Engineer: The target is sirohydrochlorin cobaltochelatase CbiX from Burkholderiales.

Target sequence: MQREPRNSLGAAPHPPPNPSHMNTTTPRLLLLAHGSRQPEWARPFEAVLAAVRASRPELRVELAYLESMQPSLAQALLEAGAAGCTQLHLVPLFLGAGGHLQRDIPQAVRDAQLQHPHLTVRVAAAAGDSPDIVAALAAYALRCAQG

Starting minibinder sequence: NNDDDDDEDDEEMDRFYQRLEDQKFRRLMRAMDNNSPPEEILVAMIAFIRAMDMYMDFREERKKRKAKKKK

Predicted starting complex, target first:
Amino acid sequence: MQREPRNSLGAAPHPPPNPSHMNTTTPRLLLLAHGSRQPEWARPFEAVLAAVRASRPELRVELAYLESMQPSLAQALLEAGAAGCTQLHLVPLFLGAGGHLQRDIPQAVRDAQLQHPHLTVRVAAAAGDSPDIVAALAAYALRCAQG
Amino acid sequence: NNDDDDDEDDEEMDRFYQRLEDQKFRRLMRAMDNNSPPEEILVAMIAFIRAMDMYMDFREERKKRKAKKKK
């Protein structure tokens, strides 16, 4: 049998030969939302955080904001480094990659790594690239066609 | 005077984006509170996140424009 394992796109490293070893190292997950001066606008993102925690209670998951709300992205990255975190997956809950996002996220990551050189940060693709979102939009369109 | 016209246009666009964000937020909260089907909640979430993306982009472009006018 000469079927190669299919190379999965994304930030995840190649899997080790032993699946049990993969299960013993879990990176911290940091969800990133825009933030707003309206405190109640955190509610949808807090619901996402709660859903992730309910689904995978063993994962360390936190929510941070680009502006107006605490903790900020910079604060969350520095806290993670100070706590001894070595691997962090940053998950932007954005649909597009505006110039602000393309500059500000990498800068915050570089600043945190300068202070905590052991911290590796992997930035996931923006949520708009997810096949699950495409599928949901298609399902919604079909429902609208029913009237 | 161009500066006064730009400021008035910017304030009108700023209010437009804030209203758009609020409209999408309220739609999303209704969908969540009413336990709408998951795909309807997701579409409303997408609309809200997009409105927030658009307002952030508008503010960044305004900052760039005002920085160029100073020097």
């Amino acid at each position: 049998m000469q079927r190669e394992p299919r190379n999965s796109l994304g930030a995840a490293p190649h899997p080790p030969p032993n699946p049990s070893h993969m299960n013993t190292t879990t990176p911290r997950l940091l969800l990133l939302a825009h933030g707003s001066r309206q405190p109640e606008w955190a509610r949808p993102f807090e619901a996402v955080l709660a859903a992730v925690r309910a689904s995978r209670p063993e994962l360390r998951v936190e929510l941070a904001y680009l502006e107006s709300m605490q903790p900020s992205l910079a604060q969350a990255l520095l806290e993670a480094g100070a706590a001894g975190c070595t691997q962090l997956h940053l998950v932007p809950l954005f649909l597009g990659a505006g110039g602000h996002l393309q500059r500000d996220i990498p800068q915050a990551v570089r600043d945190a790594q300068l202070q905590h050189p052991h911290l590796t940060v992997r930035v996931a693709a923006a949520a708009g690239d997810s096949p699950d979102i495409v599928a949901a939009l298609a399902a919604y369109a079909l429902r609208c066609a029913q009237g | 005077n161009n500066d006064d016209d730009d400021d008035e246009d910017d304030e009108e666009m700023d209010r437009f984006y804030q209203r758009l964000e609020d409209q999408k937020f309220r739609r999303l909260m209704r969908a969540m509170d009413n336990n709408s089907p998951p795909e309807e909640i997701l579409v409303a979430m997408i609309a809200f996140i997009r409105a927030m993306d658009m307002y952030m982009d508008f503010r960044e472009e305004r900052k760039k424009r005002k920085a160029k006018k100073k020097k």

Analyst: Every structure and every effect on binding here is computed rather than measured.

Engineer: The first mutant makes Gln18Tyr in the binder's first helix and Glu40Pro in its second. Gln18 has no steady partner, while Glu40 touches target Tyr140 and forms a salt bridge with target Arg143. What happens?

Analyst: Predicted affinity decreases sharply, and no reliable complex emerges. Proline removes the charge and may distort the helix, though neither substitution is isolated. The starting sequence remains the working design.

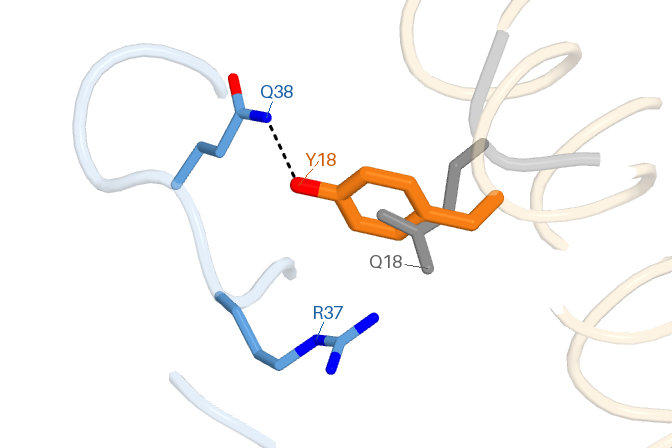
Gln18Tyr near target Arg37 and Gln38, with the old side chain gray, the new one orange and target residues blue. Only one of the repeated predictions is pictured each time, with dashes for its possible hydrogen bonds; the text counts only contacts that most of the models share.

Engineer: What about Phe25Val, Glu40Gln, Leu42Tyr and Val43Leu? First-helix Phe25 lies against target Glu40, Trp41 and Pro44, while second-helix Leu42 and Val43 meet target Ala136 and Tyr140, respectively.

Analyst: This is a far poorer predicted binder, with no dependable placement. Valine may be too small to cover the surface under the ring.

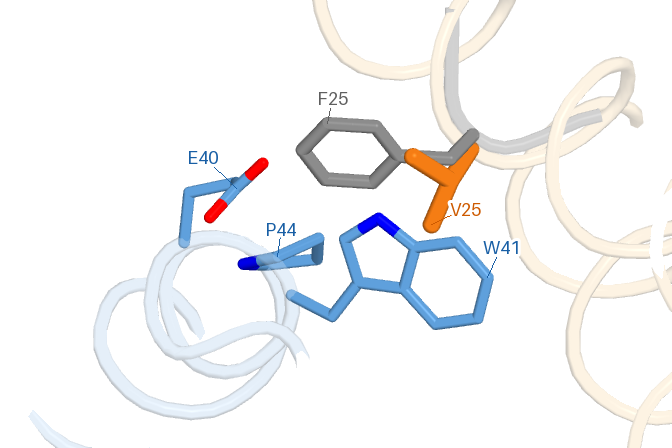
Phe25Val overlaid on the working design's pose, with target Glu40, Trp41 and Pro44.

Engineer: And Phe25Trp, Glu39Val, Glu40Leu and Met52Gln? Both second-helix glutamates pair with target Arg143, and Met52, farther along, touches target His34 and Phe45.

Analyst: The set is predicted to be very harmful, leaving the pose uncertain. Losing both acidic partners of that arginine could contribute.

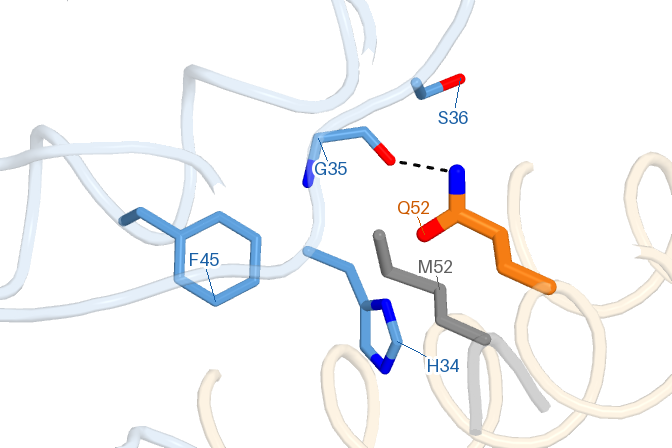
Met52Gln beside target His34, Gly35, Ser36 and Phe45.

Engineer: How does Leu42Met with Met56Gln fare? On the second helix, Leu42 meets target Ala136, and Met56 rests among target His34, Leu66 and His100.

Analyst: Predicted affinity decreases greatly, and the binder cannot be placed reliably. Glutamine's amide may pack less well against the target's leucine and histidine rings.

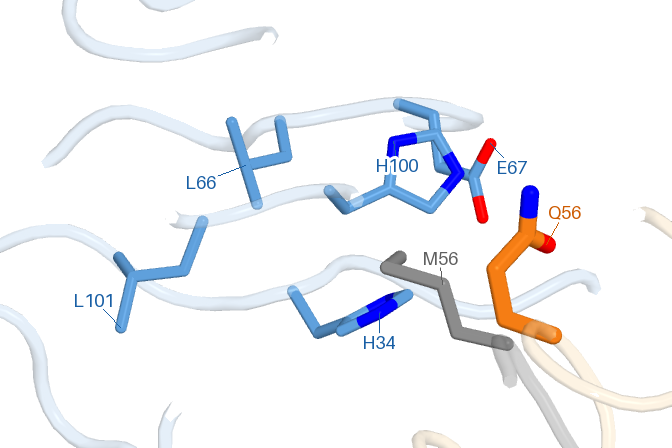
Met56Gln among target His34, Leu66 and His100.

Engineer: Consider Met29Asp, Pro37Ala, Phe48Leu and Glu60Gln. First-helix Met29 touches target Arg43 and Pro44, and loop residue Pro37 touches target Arg143. On the second helix, Phe48 meets target Trp41 and Phe45, and Glu60 meets target His100.

Analyst: That makes a much poorer predicted binder, without a trustworthy pose. Reduced hydrophobic packing at binder positions 29 and 48 is one possible cause.

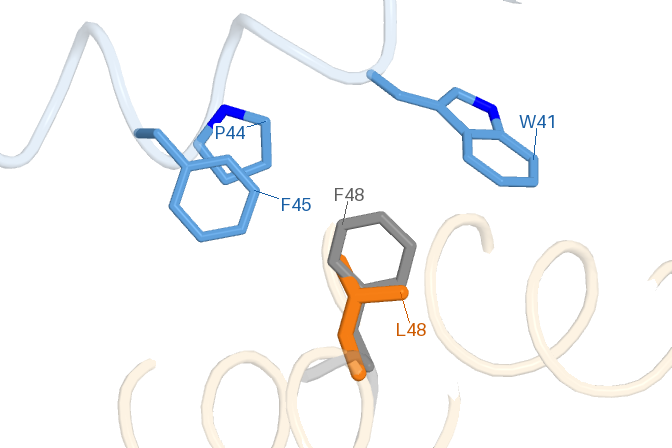
Phe48Leu superimposed on the working design's pose, with target Trp41, Pro44 and Phe45.

Engineer: What of Glu21Lys, Asp22Leu, Ile49Val and Asp53Gly? First-helix Glu21 touches target Trp41, which Asp22 grazes. Second-helix Ile49 contacts target Phe45, Phe94 and Leu95, while Asp53 hydrogen-bonds to target His34 and the backbone of target Leu95 and Gly96.

Analyst: Together they are predicted to be very harmful, and no clear complex forms. Glycine cannot make aspartate's side-chain hydrogen bonds and tends to loosen helices, so it is a reasonable suspect.

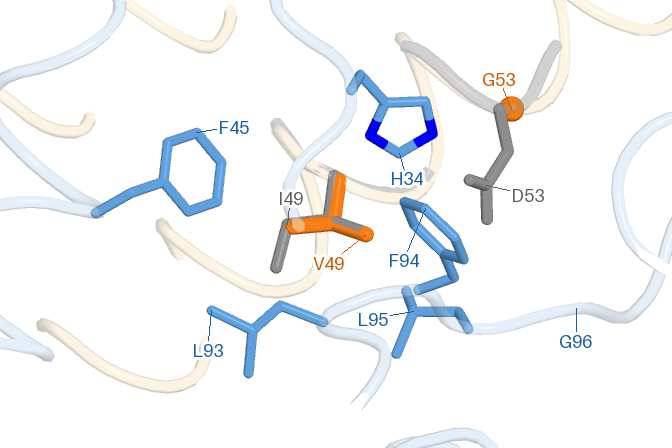
Ile49Val and Asp53Gly overlaid on the working design's pose, with target His34, Phe45, Leu95 and Gly96.

Engineer: Suppose the substitutions are Asp33Glu, Glu40Asp, Leu42Ile and Arg59His. First-helix Asp33 forms a salt bridge with target Arg43, and second-helix Arg59 with target Glu67.

Analyst: Predicted affinity decreases steeply, with no settled pose. Salt bridges depend on reach as well as charge, and histidine is mostly neutral, so these pairings may suffer.

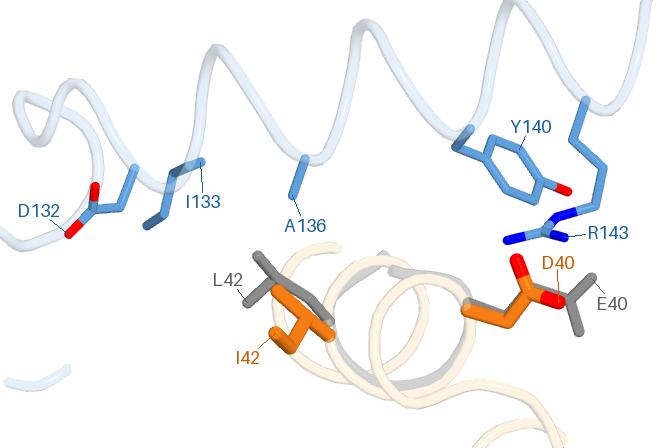
Leu42Ile and Glu40Asp laid onto the working design's pose, near target Ile133, Ala136, Tyr140 and Arg143.

Engineer: And Leu28Arg, Glu40Asp, Leu42Met and Ile49Thr? First-helix Leu28 leans on target Pro44, and Ile49 sits against target Phe45, Phe94 and Leu95.

Analyst: The mutant is a far poorer predicted binder whose position is unresolved. Arginine and threonine bring polar groups to nonpolar surfaces, which plausibly contributes.

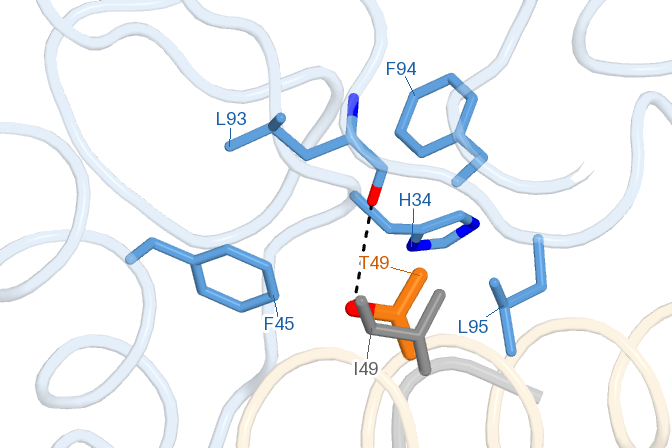
Ile49Thr beside target Phe45, Leu93, Phe94 and Leu95.

Engineer: What do Met45Trp and Glu60His do? On the second helix, Met45 touches target Pro44, and Glu60 touches target His100.

Analyst: They are predicted to be very harmful. Tryptophan reaches target Pro44, Phe45, Val48 and Leu93, but binder His60 has no steady partner. Binder Ile49 also loses target Leu95, and binder Asp53 loses its bonds to the target backbone. The bulky ring may gain its contacts by displacing its neighbours.

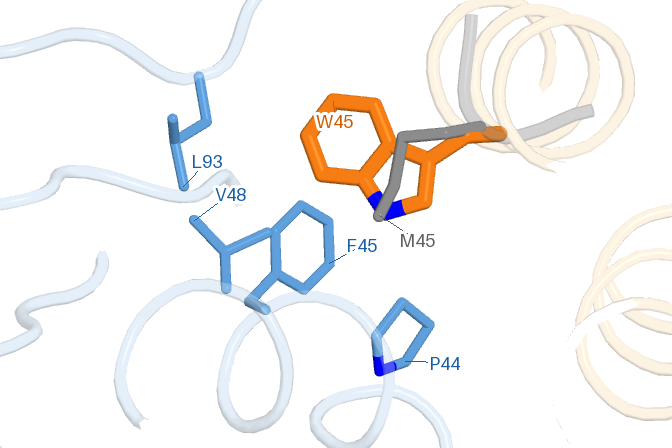
Met45Trp among target Pro44, Phe45, Val48 and Leu93.

Engineer: How about Glu21Pro and Glu60Ile, where the glutamates touch target Trp41 and His100, respectively?

Analyst: Predicted affinity decreases. Both new residues keep those partners, but binder Met56 loses target Leu66 and His100, and binder Met52 trades target Phe45 for Trp41. Either substitution might shift how the helices sit.

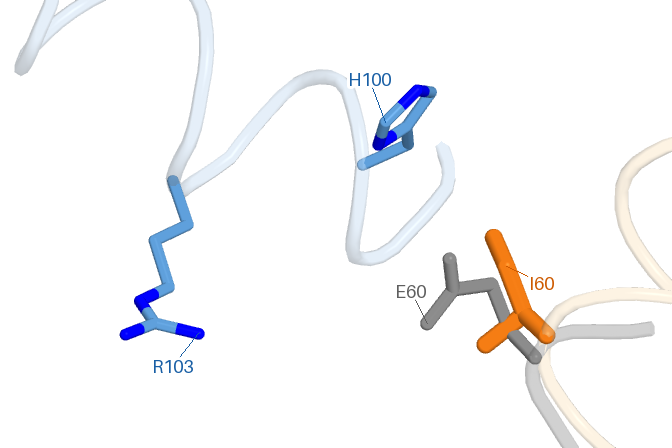
Glu60Ile near target His100 and Arg103.

Engineer: Take Asp22Glu, Pro37Asn, Met52Glu and Met56Gln. Both methionines lie against target His34.

Analyst: This is a much poorer predicted binder, with no credible placement. A charge at binder position 52, beside target Phe45, may be costly to bury, although the other substitutions could matter too.

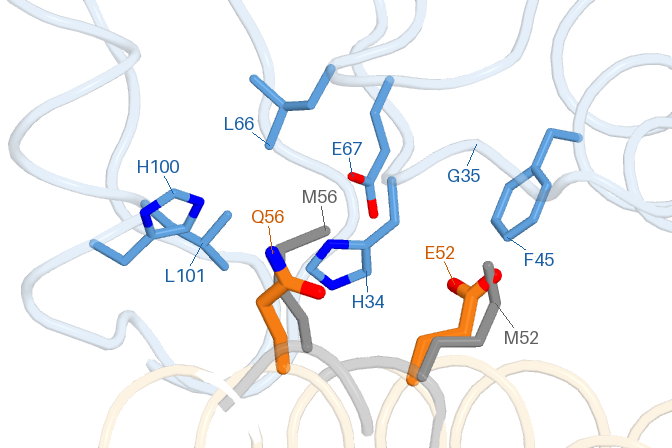
Met56Gln and Met52Glu with target His34, Phe45, Leu66 and His100.

Engineer: What about Glu21Gln, Met45Phe, Met56His and Arg59Lys? In order, the old residues meet target Trp41, Pro44, the patch around His100, and Glu67.

Analyst: Predicted affinity increases, and this becomes the working design. Binder Phe45 covers target Pro44, Phe45 and Val48, while binder His56 touches target His34 and hydrogen-bonds to target His100. Binder Gln21 and Lys59 keep the old partners, though binder Asp33 loses its salt bridge. Phenylalanine may fill the space without tryptophan's crowding, but the gain belongs to the whole set.

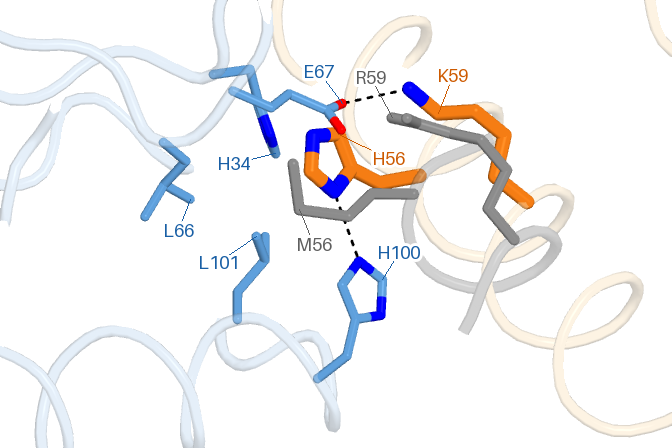
Met56His and Arg59Lys with target His34, Glu67 and His100.

Engineer: From there, what do Ile49Tyr and Lys59Arg do? Ile49 now contacts target Phe45, Leu93, Phe94 and Leu95, and Lys59 pairs with target Glu67.

Analyst: The pair is predicted to be very harmful, leaving no reliable pose. Arginine makes that same salt bridge in the starting design, so suspicion falls on tyrosine overfilling the hydrophobic site.

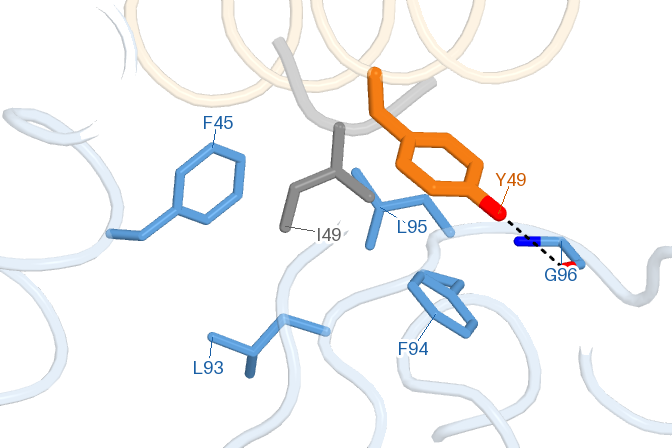
Ile49Tyr among target Phe45, Leu93, Phe94 and Leu95.

Engineer: And Phe25Leu with Met32Leu? Both first-helix residues touch target Pro44, and Phe25 also covers target Glu40 and Trp41.

Analyst: Predicted affinity decreases sharply, and the arrangement becomes uncertain. Both sites stay hydrophobic, which suggests that shape matters too.

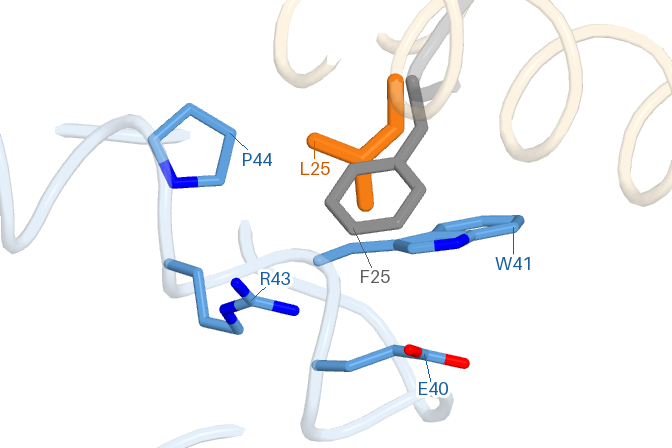
Phe25Leu superimposed on the working design's pose, with target Glu40, Trp41 and Pro44.

Engineer: How do His56Tyr and Glu60Lys fare? His56 contacts target His34 and His100, and Glu60 now forms a salt bridge with target Arg103.

Analyst: They are predicted to be helpful, and both join the working design. Binder Tyr56 spreads across target His34, Leu66, Glu67, His100 and Leu101, and hydrogen-bonds to target Asp104. Binder Lys60 touches target His100 and forms a salt bridge with that same aspartate. Broader packing and the shared acidic partner probably explain the gain.

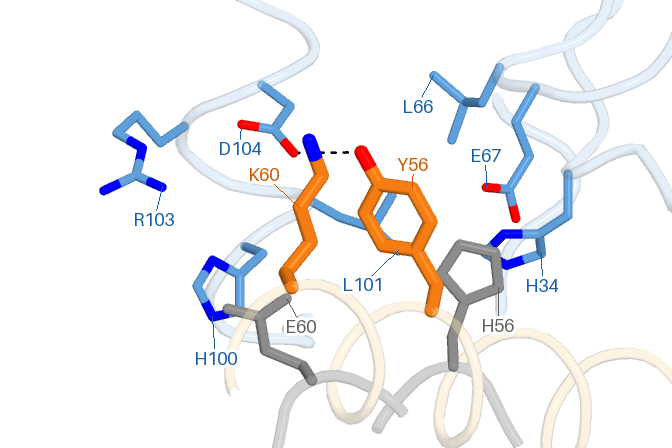
His56Tyr and Glu60Lys with target His34, Leu66, His100, Arg103 and Asp104.

Engineer: Consider Glu39Tyr, Leu42Pro, Arg50Gly and Tyr56Arg, all on the second helix. Glu39 meets target Tyr140 and Arg143, Leu42 meets target Ile133 and Ala136, Arg50 brushes target Leu95, and Tyr56 fills the site just described.

Analyst: The result is a far poorer predicted binder, without a dependable complex. Proline and glycine may destabilize the helix, while arginine gives up the aromatic packing.

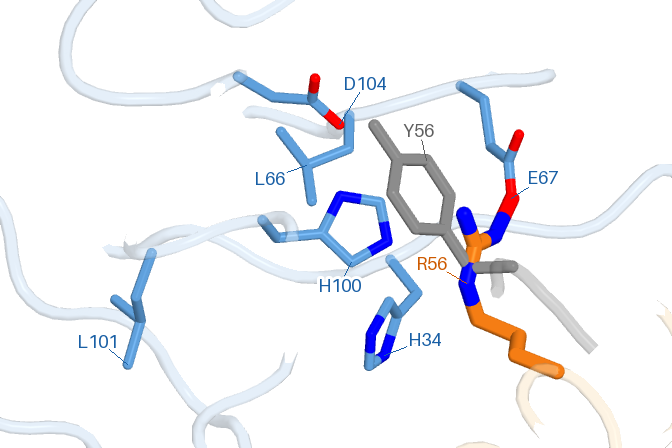
Tyr56Arg among target His34, Leu66, His100 and Asp104.

Engineer: What of Asp22Glu, Phe25Tyr, Glu39Asp and Met52Gln? Asp22 and Phe25 lie against target Trp41, Glu39 pairs with target Arg143, and Met52 touches target His34 and Phe45.

Analyst: They are predicted to be harmless, with about the same result, so the working design stays unchanged. Those contacts persist, and binder Tyr25 and Asp39 add hydrogen bonds to the backbone of target Glu40 and Tyr140, respectively. Keeping the ring, the charges and a similar size at binder position 52 may be enough.

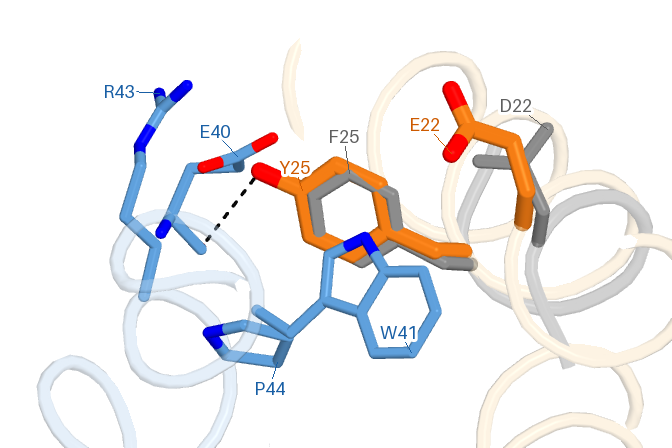
Phe25Tyr and Asp22Glu beside target Glu40, Trp41 and Pro44.

Engineer: And Glu40Arg, Phe45Leu, Lys60Tyr and Glu61Trp, along the second helix? Binder Glu40 now only grazes target Tyr140 and Arg143, and binder Phe45 covers target Pro44, Phe45 and Val48. Lys60 pairs with target Asp104, and Glu61 hydrogen-bonds to target His100.

Analyst: Predicted affinity decreases. In the binder, Leu45 only skims its patch, Tyr60 touches target His100 without the salt bridge, and Arg40 and Trp61 find no steady partners. Binder Tyr56 also loses target Leu66 and Leu101. Looser packing and lost polar contacts probably both contribute.

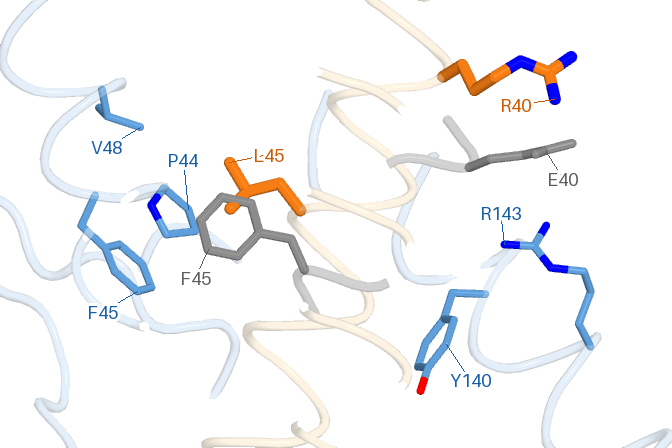
Phe45Leu and Glu40Arg with target Pro44, Phe45, Val48, Tyr140 and Arg143.

Engineer: What happens with Gln18Lys, Phe45Leu, Ile46Leu and Asp53Tyr? Gln18 brushes target Trp41, second-helix Ile46 touches target Leu95 and Leu137, and Asp53 bonds to target His34 and the Leu95 backbone.

Analyst: The combination is predicted to be very harmful, and no clear pose remains. Tyrosine probably cannot reproduce aspartate's compact hydrogen bonding, and the leucines may fit less well.

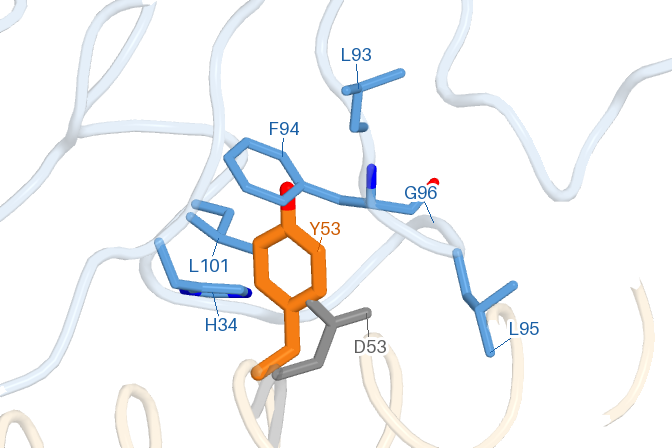
Asp53Tyr overlaid on the working design's pose, with target His34, Leu95 and Gly96.

Engineer: Which design is best overall?

Analyst: The one carrying Glu21Gln, Met45Phe, Met56Tyr, Arg59Lys and Glu60Lys, a far better predicted binder than the start.

Final sequence: NNDDDDDEDDEEMDRFYQRLQDQKFRRLMRAMDNNSPPEEILVAFIAFIRAMDMYYDFKKERKKRKAKKKK

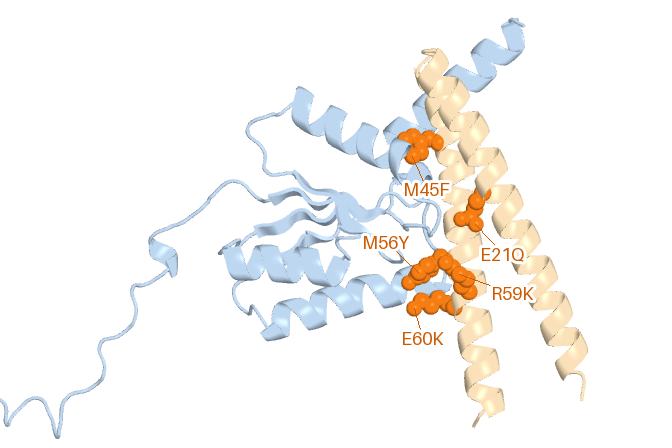
The whole final complex, with the target pale blue, the binder pale orange and side chains that differ from the start as orange spheres.

Engineer: So what does this target want from a binder?

Analyst: The predictions favor a closely fitted hydrophobic core, with binder Phe45, Ile46, Phe48 and Ile49 covering the surface around target Trp41, Pro44, Phe45 and Leu95. Beside it, they favor phenylalanine or tyrosine at binder position 25, supported by nonpolar residues at 28, 29 and 32. Binder position 52 appears to accept methionine or glutamine.

Among polar contacts, they favor binder Asp53 for target His34 and the nearby backbone, binder Tyr56 and Lys60 for target His100 and Asp104, a positive charge at binder position 59 for target Glu67, and an acid at binder position 39 for target Arg143.

They argue against proline or glycine in the helices, tryptophan or leucine at binder position 45, glutamine or arginine at 56, smaller aliphatic residues at 25, and replacing Ile49 or Asp53. Since every mutant combines substitutions, each preference for a single position remains an inference.